# Side-chain substitutions in a minibinder against a *Mucisphaera calidilacus* ABC transporter protein

A surface that mixes nonpolar patches, charged side chains and an exposed strand edge poses a compound chemical problem. A binder must cover the nonpolar groups while offering partners to the charges and backbone groups that it removes from water. Such a site occurs on the ABC transporter ATP-binding/permease protein of *Mucisphaera calidilacus*, the target here of a 63-residue minibinder. All structures are computed, and each change in binding is a model's prediction rather than a measurement.

Target sequence, possibly a single domain of the protein: MQISLMMVKADGSRREFPVEGQRVVVGRAGGCDLRIPVASVSRRHCLIEVSDDGLRLRDLGSSNGTFRNGTRVEEATLDAGDHIEIGPVTFRVLVNGQPDDGQPVITVIPQDQHATSGNDLKA

Starting binder: QPPNYRFYEEQGQPFLEVLDLNTGKYILAYLEDFRRFIRENRRPGQSYDEIFEEFLRDQDRPQ

Computed backbone of the complex, before any changes:
Amino acid sequence: MQISLMMVKADGSRREFPVEGQRVVVGRAGGCDLRIPVASVSRRHCLIEVSDDGLRLRDLGSSNGTFRNGTRVEEATLDAGDHIEIGPVTFRVLVNGQPDDGQPVITVIPQDQHATSGNDLKA
Amino acid sequence: QPPNYRFYEEQGQPFLEVLDLNTGKYILAYLEDFRRFIRENRRPGQSYDEIFEEFLRDQDRPQ
Repeated sequence: MQISLMMVKADGSRREFPVEGQRVVVGRAGGCDLRIPVASVSRRHCLIEVSDDGLRLRDLGSSNGTFRNGTRVEEATLDAGDHIEIGPVTFRVLVNGQPDDGQPVITVIPQDQHATSGNDLKA
Repeated sequence: QPPNYRFYEEQGQPFLEVLDLNTGKYILAYLEDFRRFIRENRRPGQSYDEIFEEFLRDQDRPQ
């Protein structure tokens, strides 16, 4: 079972973040598997677990809460197409590439390295 | 020094998307937070890799 978190941006564009392994810690701190360094995200905010029984979402004692489909949860089962809100970011859960609304799911990192400020961000 | 991060160019988006090249893990930062940190802390000759590392340490601090 392959799991991805897809961020839908304000302009409608999409960015997919693959879930590697069977546990994904989301939070502000170093060591998190998906890191969101913003004040409204707790250092260890929530956990996504992949098992034979499906996907589970667990809040890790976050200050602002973890939301599934608009509802605050402590622990919940995740299904394909569910939305997870963590601070200012909302992810859509993809399971084996589903749901697919006719657009490719991109897991390959672009080669260009430019800041959004227009300055050269090449290392 | 090889780069530690890959920064993705996004026009008009509030988030700066960054890949940690050493771990393969993603970082989603506010672009305005990073820009402010650069304005307040950048030193001559400092690479974006280097100041982003400092930014992450600053964001990870308690309080």

In the starting model, the binder's third strand pairs with the target backbone at Arg35. Its first two strands present glutamates to target Lys9 and Arg15, and its second helix lies against target Pro37 and Arg43. Each trial is compared with the reference, the best design up to that point, which is initially the starting binder.

## Trial 1: F7T

F7T is computed to be strongly unfavorable. Binder Phe7, on the first strand, rests against target Leu121, whereas the threonine variant cannot be placed reliably on the target. A small polar side chain may fail to replace the ring's packing, either at the interface or within the binder.

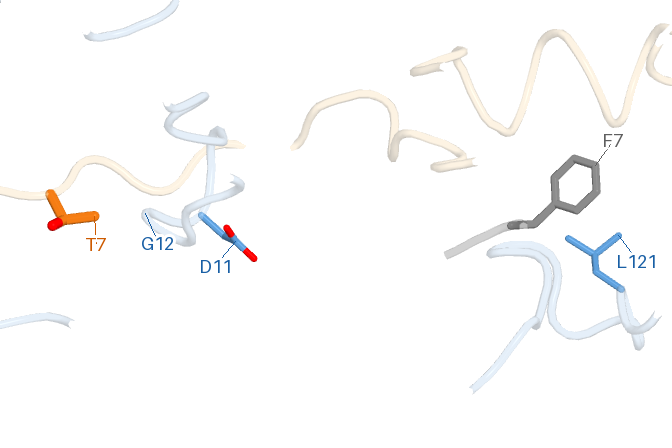
F7T with target Asp11, Gly12 and Leu121, showing the old side chain in gray, the new one in orange and target residues in blue. The close-ups each come from a single predicted structure, whose polar contacts are dashed; the text goes by what most predictions agree on, which may be fewer bonds.

## Trial 2: Y48F

Y48F is computed to be neutral and is not retained. In the binder's second helix, Tyr48 hydrogen-bonds to target Asn119 and touches target Leu121. Phenylalanine lacks the hydroxyl and keeps no persistent target contact, which suggests that these interactions contribute little.

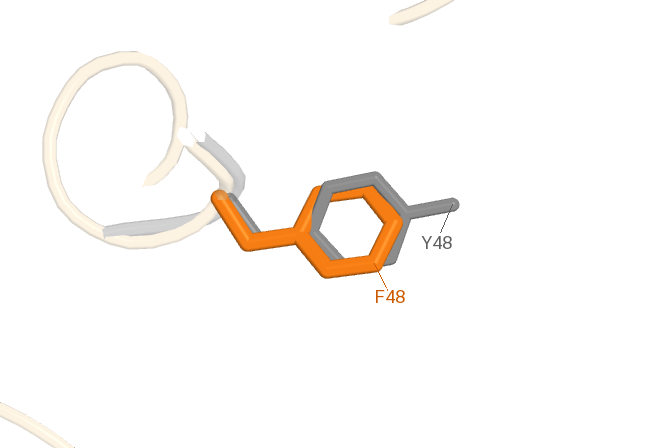
Y48F, with no target residue near enough to draw.

## Trial 3: Q11A/F15Q/K25V

Together, Q11A/F15Q/K25V are computed to be highly unfavorable. In the reference, binder Phe15 on the second strand covers target Pro88 and Val89, binder Lys25 on the third forms a salt bridge with target Asp33, and the binder's loop residue Gln11 has no lasting contact. The variant has no dependable binding geometry. Loss of either the nonpolar cover or the charge pair could be responsible.

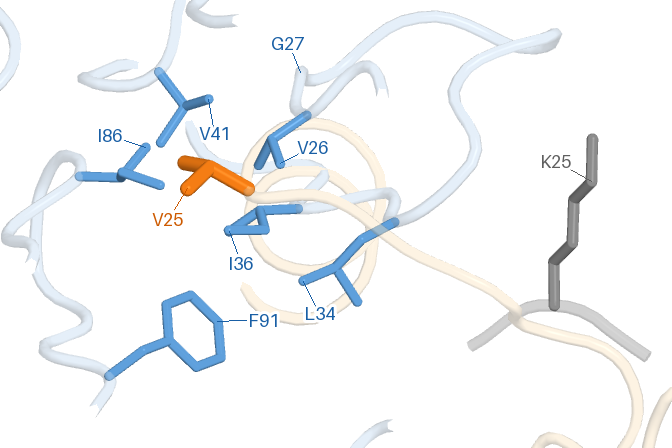
K25V with target residues including Leu34, Ile36 and Phe91.

## Trial 4: F7M/K25M/Y30W

The combination F7M/K25M/Y30W is computed to be strongly unfavorable. Methionines replace the ring beside target Leu121 and the charge beside target Asp33, while tryptophan enlarges binder Tyr30, which meets target Val38 and Pro88 from the third strand. The modelled complex becomes uncertain, and possible crowding cannot be separated from the other losses.

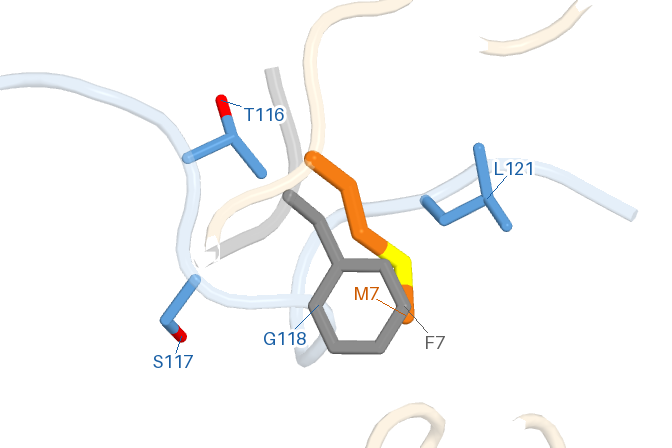
F7M with target Thr116, Ser117, Gly118 and Leu121.

## Trial 5: R35Q

R35Q leaves predicted binding essentially unchanged, so the reference stands. The binder's own Arg35, in its first helix, has no regular partner on the target. Glutamine reaches target Leu121, while binder Tyr8 loses contact with target Ile109 and Pro110. These changes may offset each other or simply matter little.

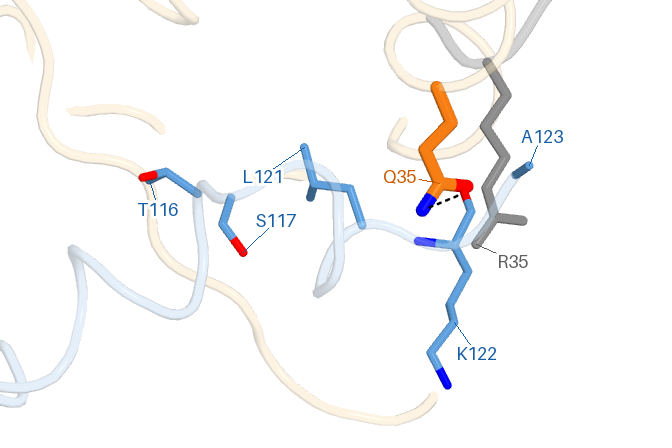
R35Q with target residues including Leu121, Lys122 and Ala123.

## Trial 6: I27S

I27S is computed to be unfavorable by a wide margin. Binder Ile27 sits within the pairing strand, against target Arg35 and Pro37, and with serine no convincing arrangement emerges. The branched hydrocarbon probably covers the proline ring and the aliphatic part of the arginine in a way that a short polar group cannot.

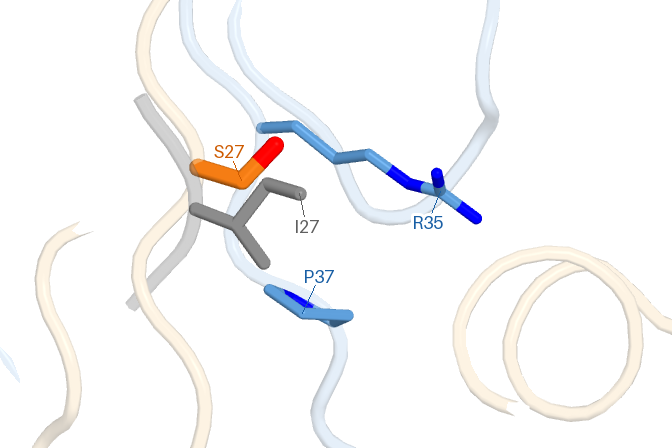
I27S with target Arg35 and Pro37.

## Trial 7: E10Q

For E10Q, the computed effect is strongly unfavorable. Binder Glu10, on the first strand, forms a salt bridge with target Lys9. Glutamine keeps the size but removes the charge, and the binder's placement becomes doubtful. The amide plausibly gives up the ion pair without supplying anything in exchange.

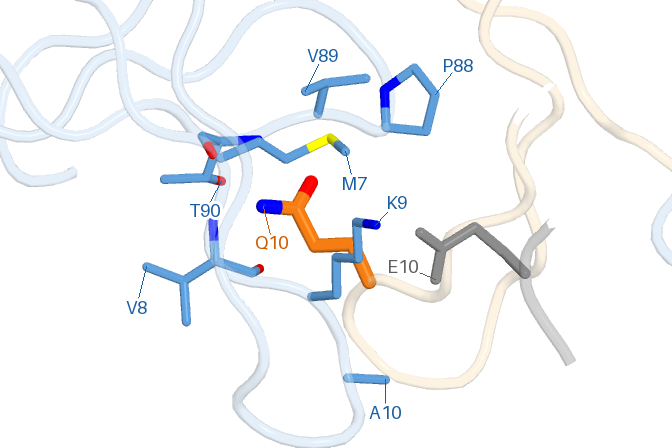
E10Q with target residues including Met7, Lys9 and Thr90.

## Trial 8: Y30L

Y30L is computed to be strongly favorable and becomes the reference. Binder Tyr30 contacts target Val38 and Pro88, whereas leucine here retains only Val38. Elsewhere, binder Glu17 gains packing against target Phe17, and binder Gln59 against target Arg28. Binder Tyr8 leaves target Pro110, and binder Gln13 loses its hydrogen bond to target Asp11. A smaller aliphatic group may fit this nonpolar patch better than a phenol, allowing the rest of the interface to settle.

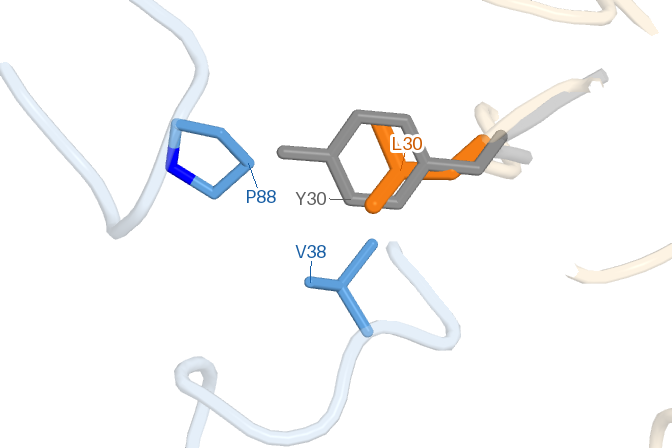
Y30L with target Val38 and Pro88.

## Trial 9: L28D/D49E/Q63E

L28D/D49E/Q63E is computed to be highly unfavorable. Binder Leu28 lies against target Met7, Phe17 and Phe91 while its backbone pairs with target Arg35. Binder Asp49 and Gln63 only graze the target. The variant yields no reliable complex, most plausibly because a carboxylate is costly to bury among nonpolar groups, although L28D is not tested alone.

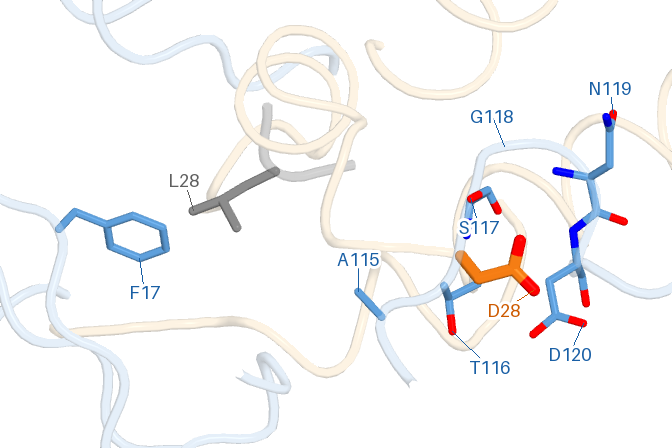
L28D with target Phe17 and the segment from Ala115 to Asp120.

## Trial 10: Y5F

The computed effect of Y5F is negligible, and the reference keeps tyrosine. Neither ring at this first-strand position engages the target consistently, so the hydroxyl has no interface bond to lose. Binder Gln59 ceases to pack against target Arg28, at no evident cost.

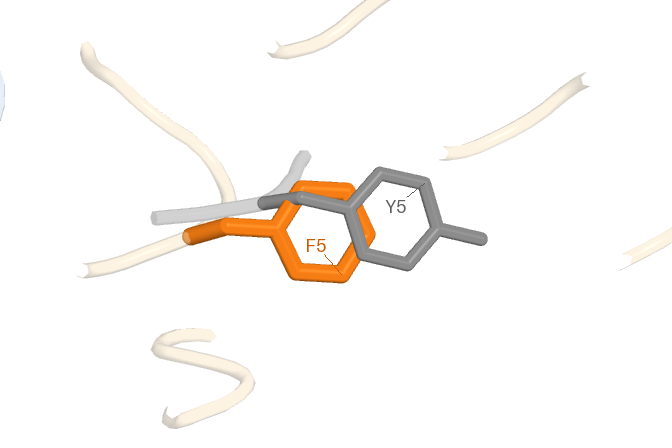
Y5F, with no target residue within drawing range.

## Trial 11: E10H/L56A/P62R

E10H/L56A/P62R is computed to be favorable, and all three substitutions join Y30L in the reference. In place of the salt bridge to target Lys9, binder His10 packs against target Met7 and Thr90 and hydrogen-bonds to the backbone of target Val8 and Thr90. In the second helix, binder Leu56 had covered target Arg35 and Pro37; alanine instead bonds to that arginine through its backbone. Binder Pro62, a loop residue that only brushes target Arg43, gives way to an arginine whose backbone bonds to target Arg28.

The binder also shifts on the target. Its Tyr8 meets target Met7 and its Arg6 lies against target Arg15, bringing like charges together. Binder Gln13, Leu28 and Gln59 lose packing against target Lys9, Met7 and Arg28, respectively. The new hydrogen bonds may outweigh these costs, but the gain cannot be assigned to any one substitution.

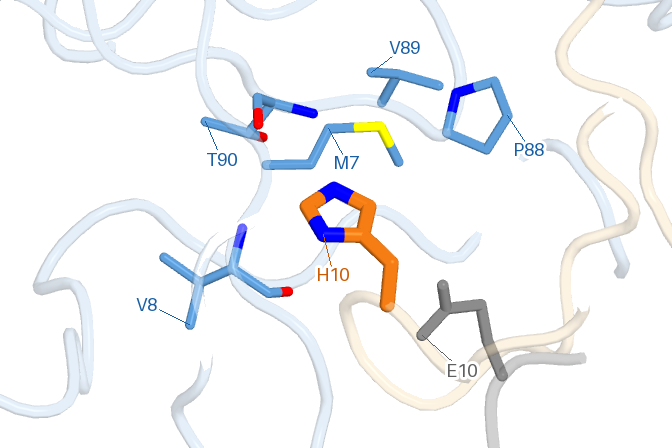
E10H with target Met7, Val8, Pro88, Val89 and Thr90.

## Trial 12: Y26E/L30F/Q59A

In combination, Y26E/L30F/Q59A are computed to be strongly unfavorable. Binder Tyr26, on the pairing strand, touches target Phe17 and hydrogen-bonds to target Arg15, while binder Leu30 and Gln59 rest on target Val38 and Pro37, respectively. The variant has no well-defined position. Lost packing at binder positions 26 and 59 could contribute, as could the return of an aromatic ring at position 30.

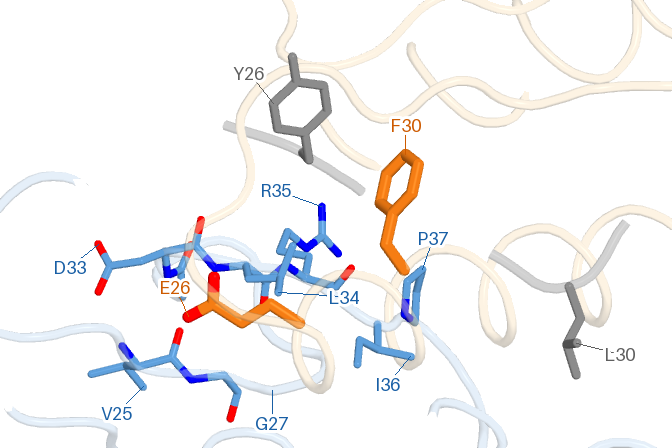
Y26E/L30F with target residues including Leu34, Arg35 and Pro37.

## Trial 13: R62W

R62W is computed to be neutral and is not carried forward. Binder Trp62 makes the same backbone hydrogen bond to target Arg28 as arginine does. A contact made through the main chain would explain why such different side chains serve about equally.

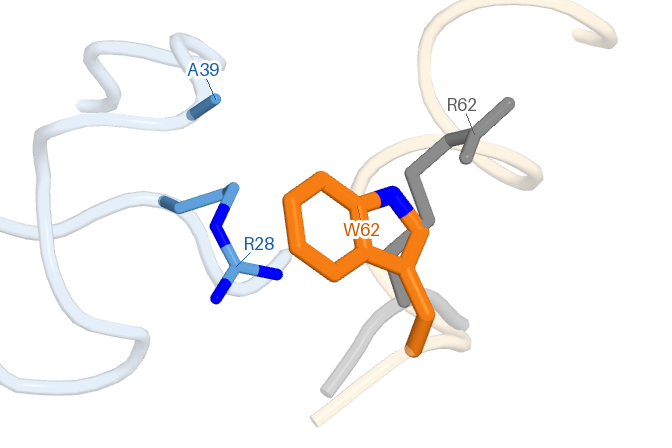
R62W with target Arg28 and Ala39.

## Trial 14: H10S/Y26E/R61D

The computed outcome of H10S/Y26E/R61D is highly unfavorable. The binder loses the histidine ring beside target Met7 and Thr90 and the tyrosine ring beside target Phe17. Its Arg61, which only skims target Arg43, reverses charge. No trustworthy geometry results. Y26E is shared with trial 12, which casts suspicion on it without isolating its effect.

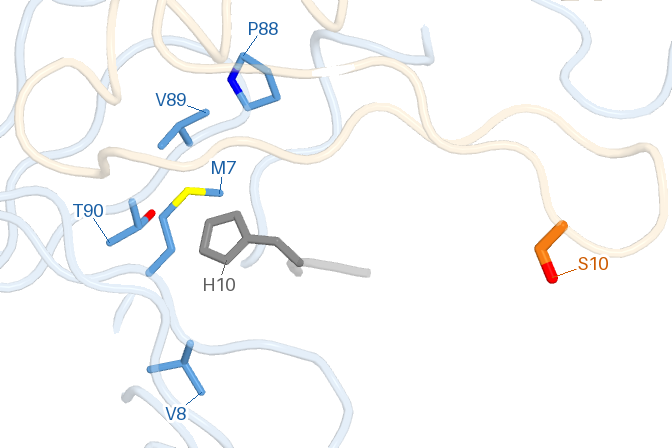
H10S with target residues including Met7, Val8 and Thr90.

## Trial 15: H10F

H10F is computed to be strongly unfavorable. Phenylalanine preserves a ring at binder position 10 but lacks the nitrogens with which histidine can bond to the backbone of target Val8 and Thr90. The model no longer places the binder with confidence, suggesting that aromatic packing alone is insufficient here.

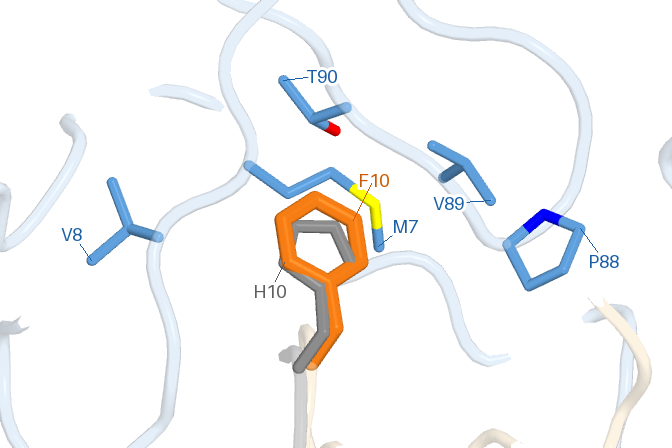
H10F with target Met7, Val8, Pro88, Val89 and Thr90.

## Trial 16: Y5F

On the present reference, Y5F is computed to be favorable and is retained. Binder position 5 still makes no steady target contact with either side chain. Binder Arg6 stops packing against target Arg15, although the charges remain close. The contacts do not clearly explain the gain, but the contrast with trial 10 indicates that a substitution's effect can depend on the surrounding sequence.

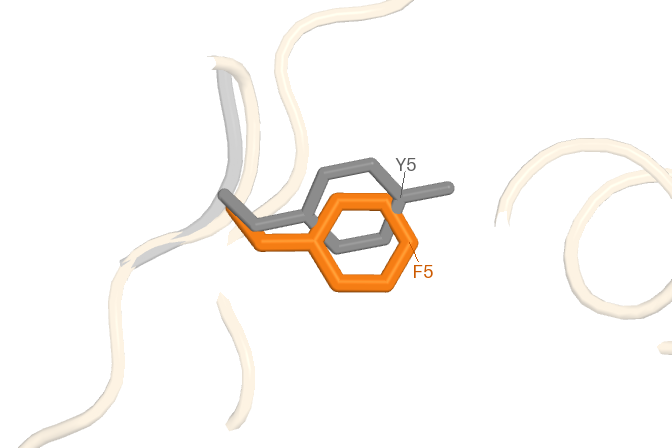
Y5F, with no target residue close enough to appear.

## Trial 17: H10F/Q11E/Q59R

H10F/Q11E/Q59R is computed to be very unfavorable. In the reference, binder Gln11 now hydrogen-bonds to target Thr90 and the backbone of target Pro88, alongside binder His10. Binder Gln59 bonds through its backbone to target Arg28, where an added positive charge might be repelled. The variant's placement is unresolved, and since H10F alone was already very costly, little can be concluded about the other two substitutions.

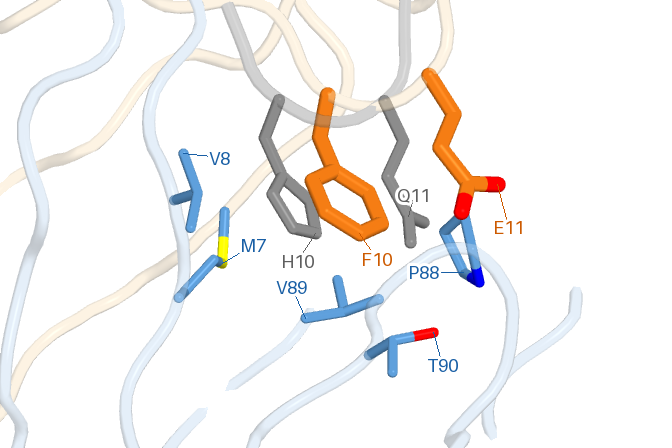
H10F/Q11E with target residues including Val8, Pro88 and Thr90.

## Trial 18: R6E/K25L/F55A

The set R6E/K25L/F55A is computed to be strongly unfavorable. Glutamate at binder position 6 could in principle relieve repulsion from target Arg15, but no credible complex is obtained. K25L removes the salt bridge to target Asp33, and binder Phe55, in only marginal contact with target Pro37, may support the binder's fold from the second helix. Either loss could mask a benefit.

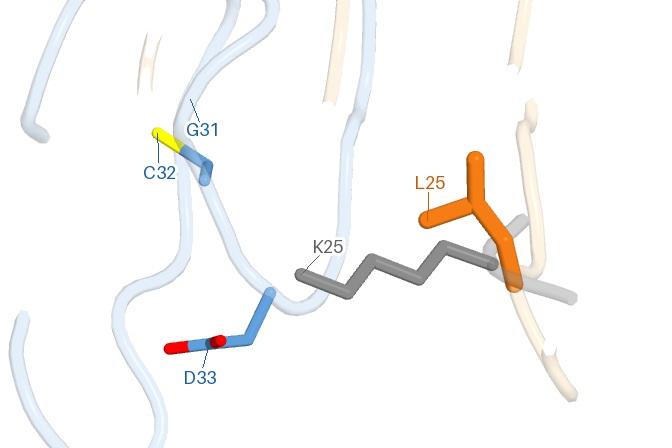
K25L with target Gly31, Cys32 and Asp33.

## Trial 19: E9V/E17Q/R62K

E9V/E17Q/R62K is computed to be unfavorable by a large margin. Binder Glu9 pairs backbone to backbone with target Ala10, binder Glu17 forms a salt bridge with target Arg15, and binder Arg62 bonds to target Arg28. The variant cannot be positioned reliably. Because position 62 tolerates tryptophan, the loss of one or both glutamates is the likelier cause.

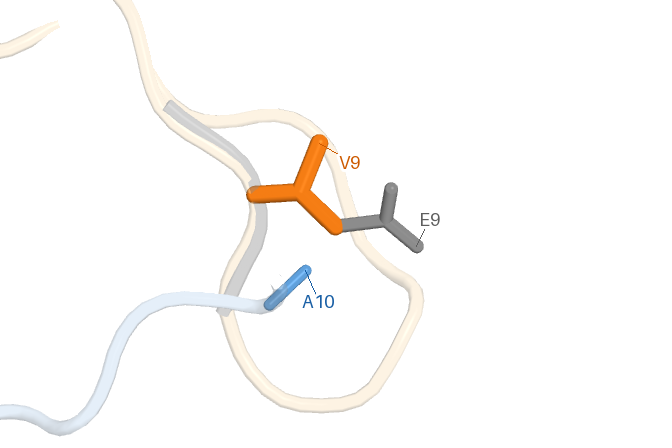
E9V with target Ala10.

## The design carrying Y5F/E10H/Y30L/L56A/P62R

The best design overall is the reference established in trial 16. It is computed to be far more favorable than the starting binder, and its interface is predicted with confidence.

Final binder: QPPNFRFYEHQGQPFLEVLDLNTGKYILALLEDFRRFIRENRRPGQSYDEIFEEFARDQDRRQ

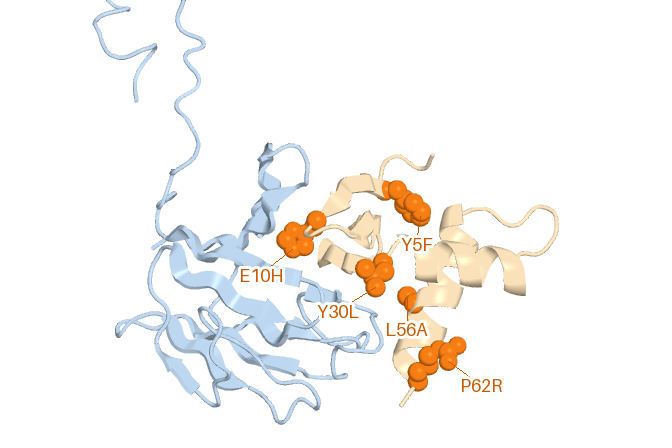
The final complex, with the target in pale blue, the binder in pale orange and the side chains of Y5F/E10H/Y30L/L56A/P62R as orange spheres.

## What the target asks of a binder

The predictions favor a third strand that pairs with the backbone of target Arg35 and covers the neighboring nonpolar surface. Binder Tyr26 meets target Phe17, binder Ile27 meets target Pro37, and binder Leu28 meets target Phe17, Leu34 and Phe91. At binder position 30, beside target Val38 and Pro88, leucine is much preferred to tyrosine.

Around this core, the predictions favor polar groups with specific partners. Binder His10, introduced together with Ala56 and Arg62, combines packing with hydrogen bonds to the target backbone. Binder Glu17, Lys25 and Asp60 complement target Arg15, Asp33 and Arg43, respectively, although none of these pairs is tested in isolation. Binder position 62 accepts arginine or tryptophan, and Phe5 helps only in the later background.

The clearest changes to avoid in the binder are serine at position 27, threonine at position 7, and glutamine or phenylalanine at position 10. On the weaker evidence of combined substitutions, the predictions also disfavor acidic residues at positions 26 and 28 and removal of the charges at positions 17 and 25.